Researcher: Which surface of the target, a response regulator from Enhydrobacter sp., does our minibinder cover?

The target sequence: MASFNNPKAGQDPGRLDGLNILVAEDDFVIAEYVRTVIEWAGGSAIGPAAMVANARTLAMTEPLDGAVLDIQLRDGDAVPIMDLLDSRGVPFVVLTGHAHTVLPNRFHHAPYLAKPFEEAELIRRLAEALEYGRAPLPAWRHMTSRARGNC

The starting binder sequence: PSFPEILMRRLIRLYLDRARAEHGPNVSDEQIEAAVDELMDAYRELKRPGGESEEVLDEIRARALREMREMAQ

Predicted starting complex, target first:
């Protein structure tokens, strides 16, 4: 790993090793940025999907550990995807260019990430989401080798 | 700077940082910042309102890799 001369040196790649993260975003630059950050951190980006219909199919069929979702996609808002992910116990981060004015209260538990954002901010918000979605954090981490994966 | 340009600059930096890790570990941060400026200029010349962002991204990513290999040589 090349050394970065940056003020966030403690936020190294690799924090997403082996995790499958759905990306639902219709802006090509944002989607590519999110995909690249996830993959450089060791994860696999599923998608990116620019449409609710495609993101829903992926959310139903793919093994997901988390998700990064824009509130608005090309064919509608992401609420149906959020409901589906909640039903599967898959945590998610919401990307927003605005305040939280359009989401139902039931989704206010999810970390929000304002655009524009930096790599470290995206990774931090994903980590927050993953921790809350995986039960009590310290105990869960040593148990994750696969008690949860047998559901 | 506009929101799309802020993220594009960060994406370019990420492309270059990744390429440095693989192909040019001795390339300095000053060289990287200069390359970021050049690639942002290229992006501004190539982008179109509301269109072809994927093709532009592919071209910018390809240029970033080529610049890294040249800087590393």
């Amino acid at each position: 790993m090349a050394s970065f001369n940056n003020p966030k040196a403690g936020q190294d790649p690799g924090r997403l090793d082996g995790l499958n993260i759905l990306v639902a975003e219709d802006d090509f630059v944002i989607a590519e940025y999110v995909r690249t950050v996830i993959e450089w951190a060791g994860g696999s980006a599923i998608g990116p999907a620019a449409m609710v219909a495609n993101a829903r199919t992926l959310a139903m069929t793919e093994p997901l550990d988390g998700a990064v979702l824009d509130i608005q996609l090309r064919d509608g808002d992401a609420v149906p995807i959020m409901d589906l992910l909640d039903s599967r116990g898959v945590p998610f981060v919401v990307l927003t260019g605005h305040a939280h004015t359009v989401l139902p209260n039931r989704f206010h538990h999810a970390p929000y990430l304002a655009k524009p954002f930096e790599e470290a901010e995206l990774i931090r918000r994903l980590a927050e989401a993953l921790e809350y979605g995986r039960a009590p954090l310290p105990a869960w981490r040593h148990m994750t080798s696969r008690a949860r994966g047998n559901c | 700077p506009s929101f799309p340009e802020i993220l594009m600059r960060r994406l370019i930096r990420l492309y270059l940082d990744r390429a440095r890790a693989e192909h040019g570990p001795n390339v300095s941060d000053e060289q990287i910042e200069a390359a970021v400026d050049e690639l942002m200029d290229a992006y501004r010349e190539l982008k179109r309102p509301g269109g072809e962002s994927e093709e532009v991204l592919d071209e910018i990513r390809a240029r970033a890799l080529r610049e890294m290999r040249e800087m590393a040589q």

Modeller: It covers a target helix bearing F28, V29, I30, E32, Y33, T36 and W40, plus the neighbouring loop from K115 to E118. The binder's first helix lies across both, while its third contributes L57 and R61. Every structure and binding outcome here is a prediction, with no measured affinity behind it.

Researcher: The first mutant is F3->I, in the binder's first helix. The phenylalanine rests against the target's I30, K115 and P116. What happens?

Modeller: Predicted binding is much stronger, and this becomes the working design. I3 keeps K115 and P116 but gives up I30. Binder P4 now reaches target D27, and binder L7 reaches target F117, so the compact side chain probably lets the helix settle closer.

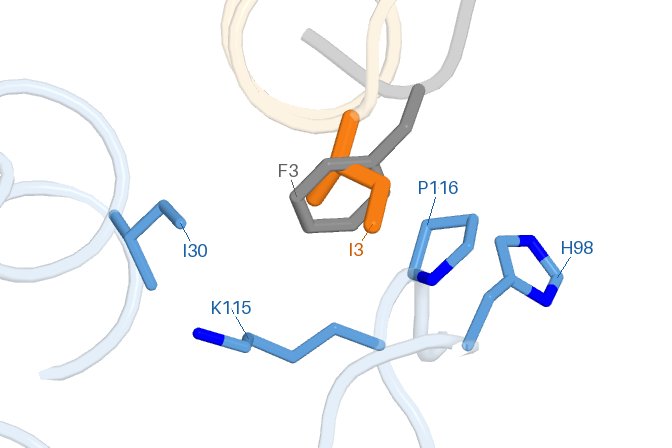
F3->I beside target I30, H98, K115 and P116, with the old side chain gray, the new one orange and target residues blue. Here and below, any dashes link polar atoms that lie close in one sampled model; only those that persist from model to model count as bonds in the text.

Researcher: What about L11->A? That leucine, midway along the same helix, lies against target E32, Y33 and T36.

Modeller: The mutant has far weaker predicted binding. Alanine only grazes Y33 and the binder shifts, with its R61 losing a salt bridge to target E32 and its L57 leaving V29 and E32. The leucine's bulk seems to hold the binder in register.

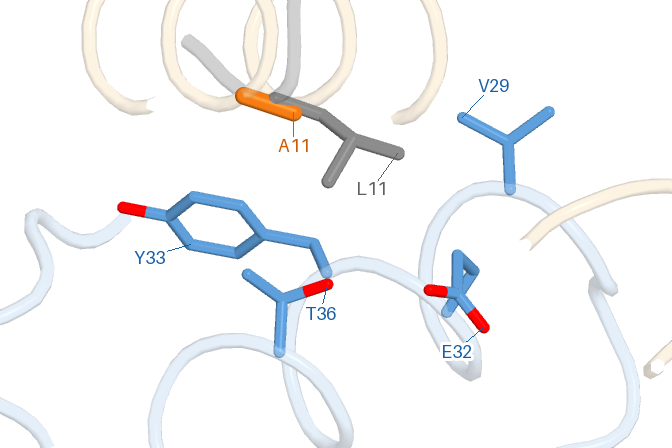
L11->A with target V29, E32, Y33 and T36.

Researcher: And E52->Q, in a binder loop, where the glutamate has no lasting contact with the target?

Modeller: Predicted binding is essentially unchanged, so we keep E52. The glutamine just brushes target V29, and the charge at this fringe position apparently matters little.

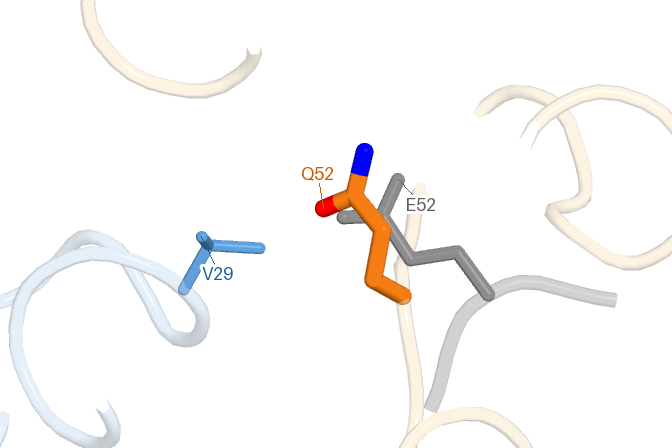
E52->Q near target V29, with the old binder laid onto the new pose.

Researcher: How does I3->M fare? The isoleucine touches target K115 and P116.

Modeller: It weakens predicted binding, and I3 stays. Methionine touches the same residues, but the binder's P4 parts from target D27 and its L7 from F117. A long, flexible chain may seat the helix less well than a short, branched one.

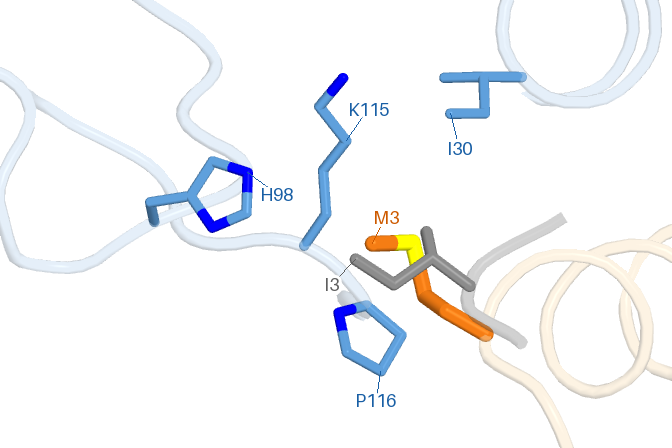
I3->M with target I30, H98, K115 and P116.

Researcher: Consider R10->V + L57->T. Binder R10 leans on target Y33 and E118 and hydrogen-bonds to the F117 backbone. L57 meets target F28, V29 and E32.

Modeller: Predicted binding is much weaker, and no reliable placement of the binder emerges, so there are no new contacts to describe. Valine cannot make arginine's hydrogen bond, and threonine offers less hydrophobic surface than leucine. Either loss, or both, could be responsible.

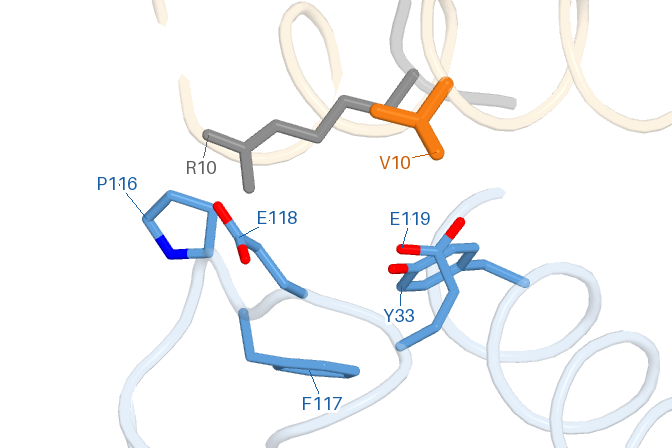
R10->V with target Y33, P116, F117, E118 and E119.

Researcher: What does P4->Y do? The proline sits near the start of the binder's first helix, against target D27.

Modeller: Binding is predicted to be weaker. The binder adopts another pose, in which the tyrosine contacts and hydrogen-bonds to target Y33. The large ring may not suit the space by D27, and a new hydrogen bond is no guarantee of a better interface.

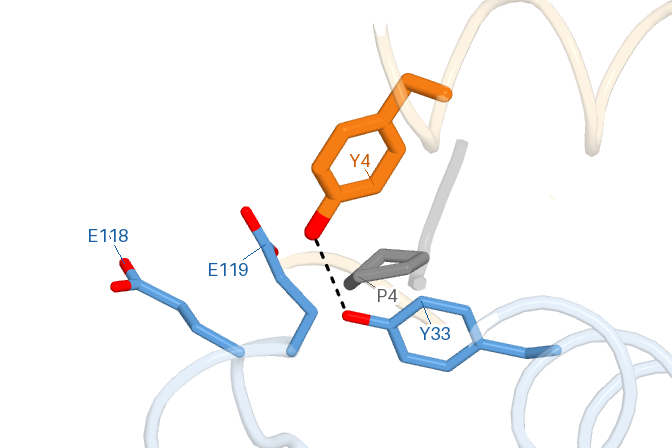
P4->Y with target Y33, E118 and E119, the old binder laid onto the new pose.

Researcher: Take R10->H by itself. Again, the arginine contacts target Y33 and E118 and bonds to the F117 backbone.

Modeller: Here predicted binding is far weaker. Histidine still touches Y33 and E118, but the backbone hydrogen bond is gone. The binder slides, forming a salt bridge from its R13 to target E119 while losing the one from R61 to E32. Arginine's reach and hydrogen bonding probably anchor the helix to this loop.

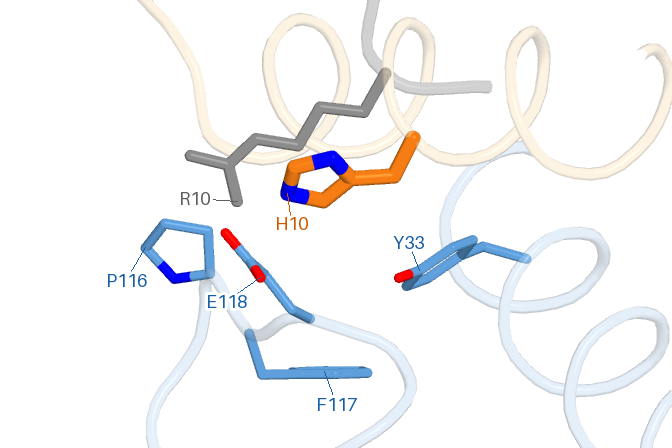
R10->H with target Y33, P116, F117 and E118.

Researcher: Now L7->F + Y43->F. Binder L7 sits among target I30, Y33, P116 and F117, and Y43, in the second helix, touches target V29.

Modeller: Predicted binding is stronger, and both replacements enter the working design. F7 keeps the leucine's partners and adds K115, while F43 stays on V29. The ring may better fill the hydrophobic hollow between the target's helix and loop, but losing the hydroxyl at binder position 43 could also contribute.

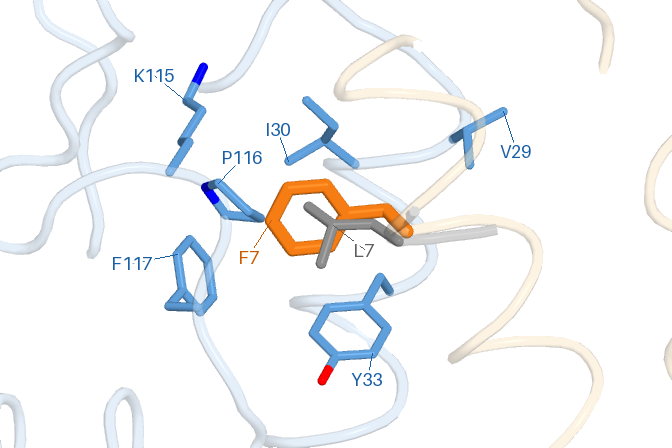
L7->F with target V29, I30, Y33, K115, P116 and F117.

Researcher: What of I3->K + I6->P? In the working design, binder I3 touches target K115 and I6 touches P116.

Modeller: This pair makes predicted binding much weaker. K3 finds no stable partner, and although P6 stays on P116, binder R10 loses its bond to the F117 backbone. Lysine may be repelled by K115, and proline may distort the helix, but their effects cannot be separated.

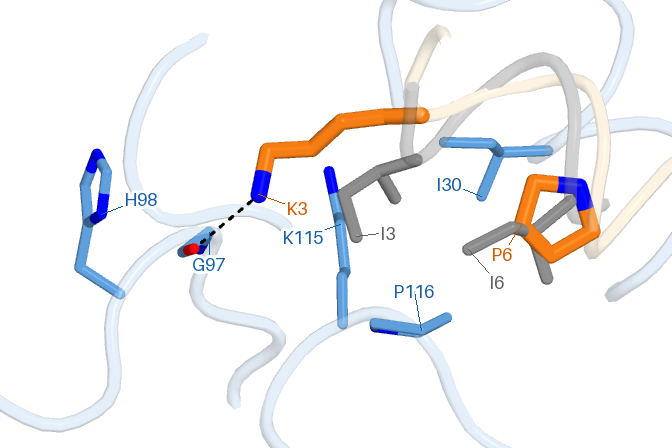
I3->K + I6->P with target I30, G97, H98, K115 and P116.

Researcher: Suppose we swap isomers with I3->L + L11->I. Binder I3 contacts target K115, and L11 contacts E32, Y33 and T36.

Modeller: The prediction is for much weaker binding. L3 touches K115 and P116, I11 trades T36 for V29, and binder F43 loses V29. Size and hydrophobicity are unchanged, so the position of the branch probably matters at one or both sites.

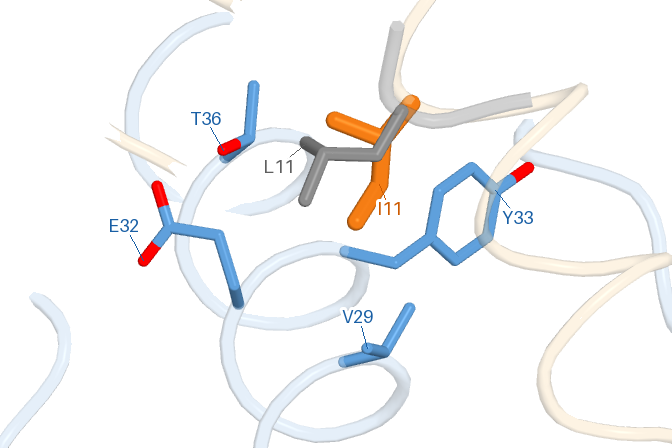
L11->I with target V29, E32, Y33 and T36.

Researcher: And L11->K + S53->I? L11 has those same partners, while S53, in the binder's third helix, only skims target F28.

Modeller: Predicted binding is far weaker than for the working design. K11 stays against E32 and Y33 and hydrogen-bonds to T36, and I53 rests on F28. Yet the binder's L14 loses Y33, F43 loses V29, and R61 loses its salt bridge. A charge in the middle of the interface may be costly, though I53 could share the blame.

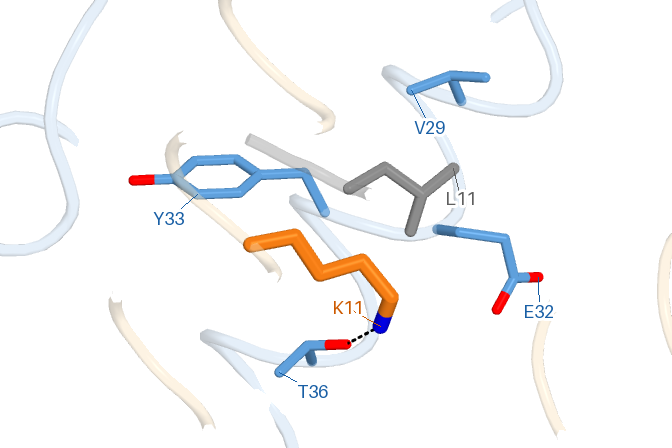
L11->K with target V29, E32, Y33 and T36.

Researcher: How about I3->V + I6->E, replacing the isoleucines that touch target K115 and P116, respectively?

Modeller: There is no appreciable change in predicted binding, so both isoleucines remain. V3 lightly touches target I30, H98 and K115, and E6 still lies against P116. Valine shares isoleucine's branching next to the backbone, and position 6 may be exposed enough to accept a charge, although opposing effects could cancel.

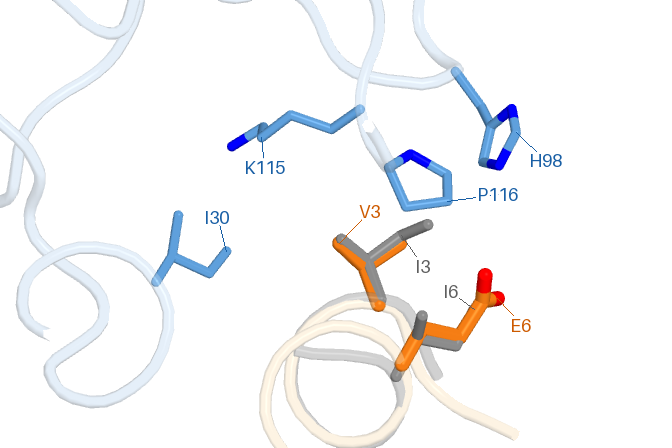
I3->V + I6->E with target I30, H98, K115 and P116.

Researcher: Next is F7->Y + L11->F. Binder F7 contacts target I30, Y33 and K115 through F117, and L11 lies on E32, Y33 and T36.

Modeller: Much weaker binding is predicted. Y7 gains a hydrogen bond to the F117 backbone but loses K115, and F11 loses E32. Binder L14, F43 and R61 also part from target Y33, V29 and E32, respectively. The added bulk at either position may prise the surfaces apart.

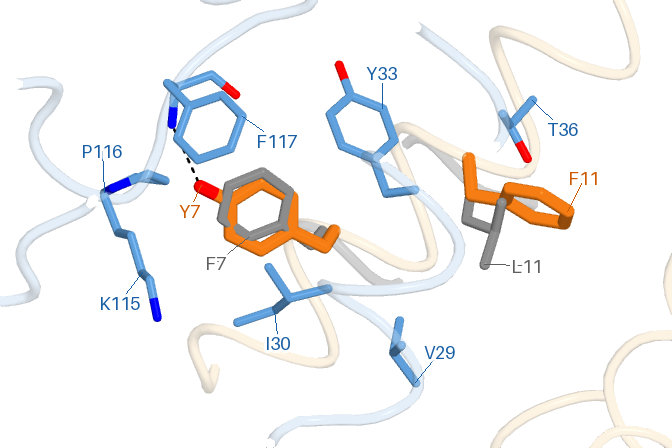
F7->Y + L11->F with target V29, I30, Y33, T36, K115, P116 and F117.

Researcher: What happens with P4->Q, where the binder's proline touches target D27?

Modeller: It strengthens predicted binding, and Q4 joins the working design. Glutamine keeps the D27 contact, adds a hydrogen bond to it and reaches V29. Its slim, flexible chain seems able to offer the aspartate a donor without displacing the binder as tyrosine does.

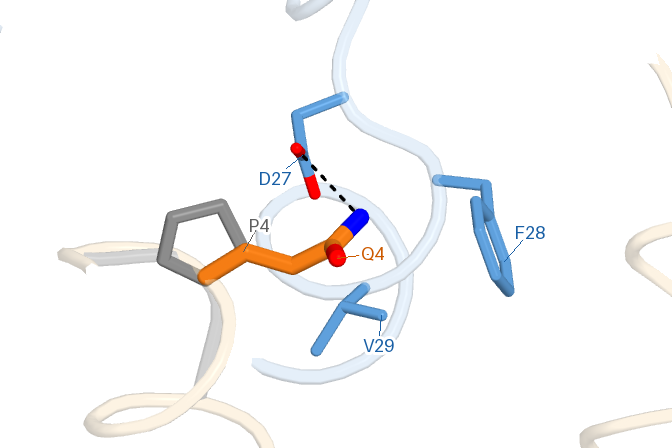
P4->Q with target D27, F28 and V29.

Researcher: And G50->N? This glycine lies in a binder loop and makes no persistent target contact.

Modeller: Predicted binding is far weaker, so G50 is retained. Asparagine has no steady partner either, yet the binder takes a different pose. Contacts do not explain this. Perhaps the loop needs a backbone shape that glycine adopts more easily.

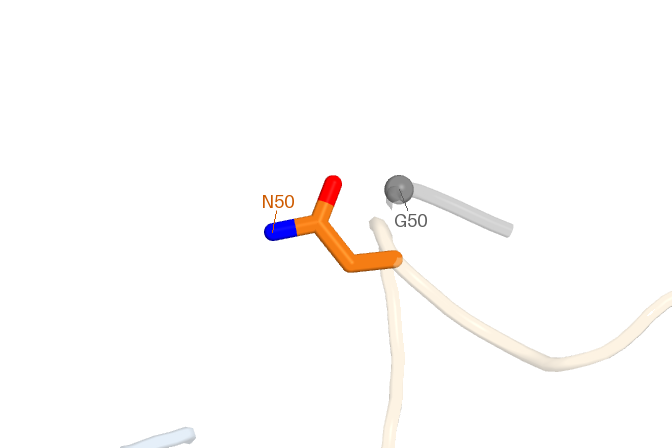
G50->N, with the old binder laid onto the new pose and no target residue near enough to draw.

Researcher: What about D17->E, in the binder's first helix? The aspartate has no regular partner on the target.

Modeller: Predicted binding stays about level, and we keep D17. Glutamate finds no lasting contact either, so lengthening this side chain with the same charge seems to make little difference.

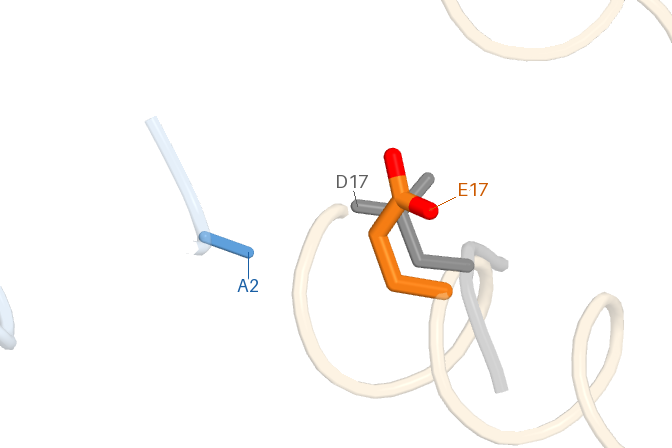
D17->E with target A2.

Researcher: How does F43->L turn out? In the working design, that ring rests on target F28 and V29.

Modeller: The result is weaker predicted binding. Leucine holds neither contact, and binder Q4 loses V29, although E52 now touches it. Reaching this patch from the second helix probably takes the length of an aromatic side chain.

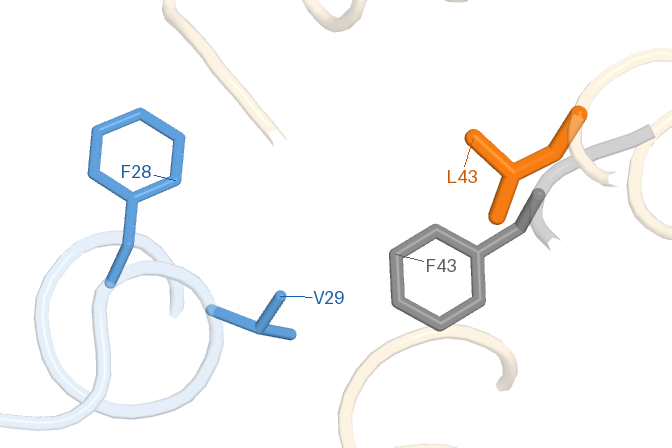
F43->L with target F28 and V29.

Researcher: Consider G50->N + I60->V. Neither the binder's loop glycine nor I60, in its third helix, touches the target consistently.

Modeller: Predicted binding is much weaker. The pose changes, with neither new residue making steady contact. G50->N does the same alone, so it is enough to account for the result, and the valine's effect remains unknown.

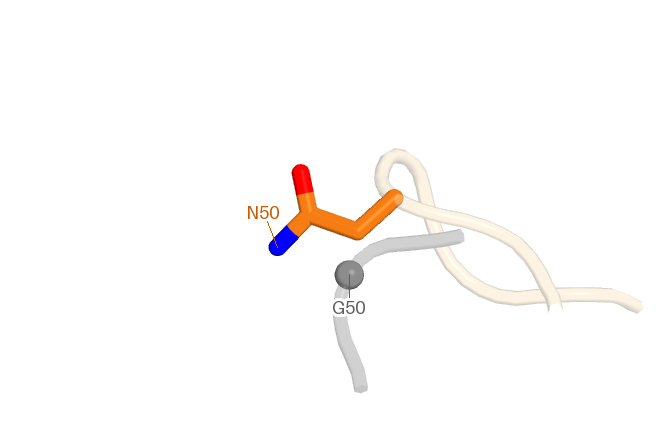
G50->N in the double mutant, with the old binder laid onto the new pose and no target residue near enough to draw.

Researcher: And R18->F? This arginine, late in the binder's first helix, lies against target W40.

Modeller: It leaves predicted binding far weaker. The binder sits differently, with F18 against target F28, at the opposite end of the target helix from W40. Arginine can lay its charge against a tryptophan ring, whereas an exposed phenylalanine may favor another hydrophobic patch.

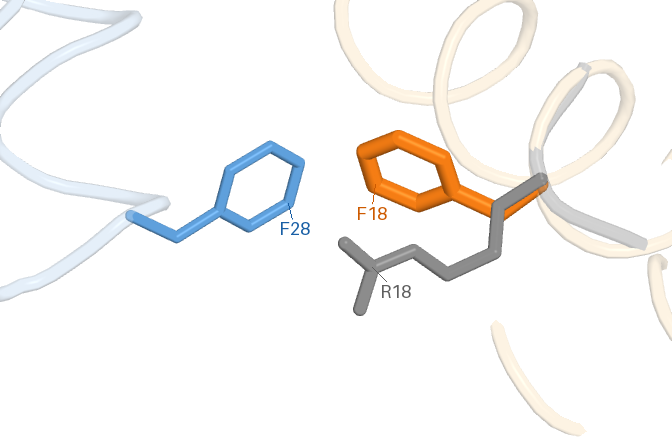
R18->F with target F28, the old binder laid onto the new pose.

Researcher: Which design comes out best overall?

Modeller: The one carrying F3->I + P4->Q + L7->F + Y43->F. Its predicted binding is much stronger than the starting binder's, and its interface is modelled with confidence.

Its sequence: PSIQEIFMRRLIRLYLDRARAEHGPNVSDEQIEAAVDELMDAFRELKRPGGESEEVLDEIRARALREMREMAQ

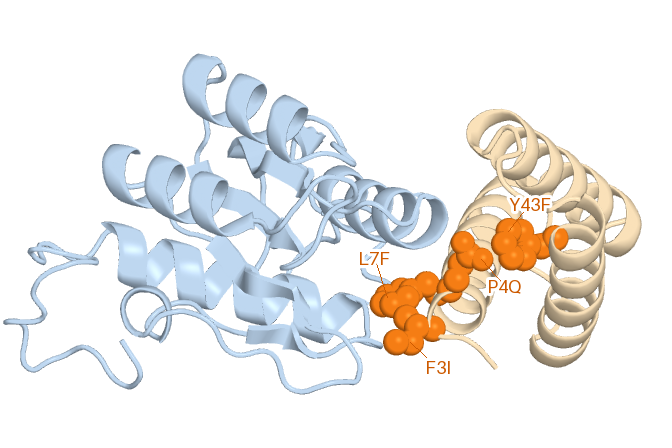
The final complex, with the target pale blue, the binder pale orange and side chains that differ from the start as orange spheres.

Researcher: So what does this target want from a binder?

Modeller: The predictions favor a closely fitted hydrophobic centre. That means binder L11 against target E32, Y33 and T36, and F7 between the target's helix and loop, though F7 is only seen arriving together with F43. Position 3 favors a compact side chain branched next to the backbone, beside target K115, and position 43 an aromatic ring on F28 and V29.

Around that centre they favor long polar side chains: binder Q4 bonding to target D27, R10 engaging the F117 backbone and E118, and R18 against W40. Binder L57 and R61 complete the modelled interface at target E32.

They disfavor shrinking L11, and every combination that otherwise replaces it also fares badly. They also argue against shortening R10, putting a large ring at binder position 4 or 18, and changing G50 to asparagine, even though that glycine has no steady contact with the target.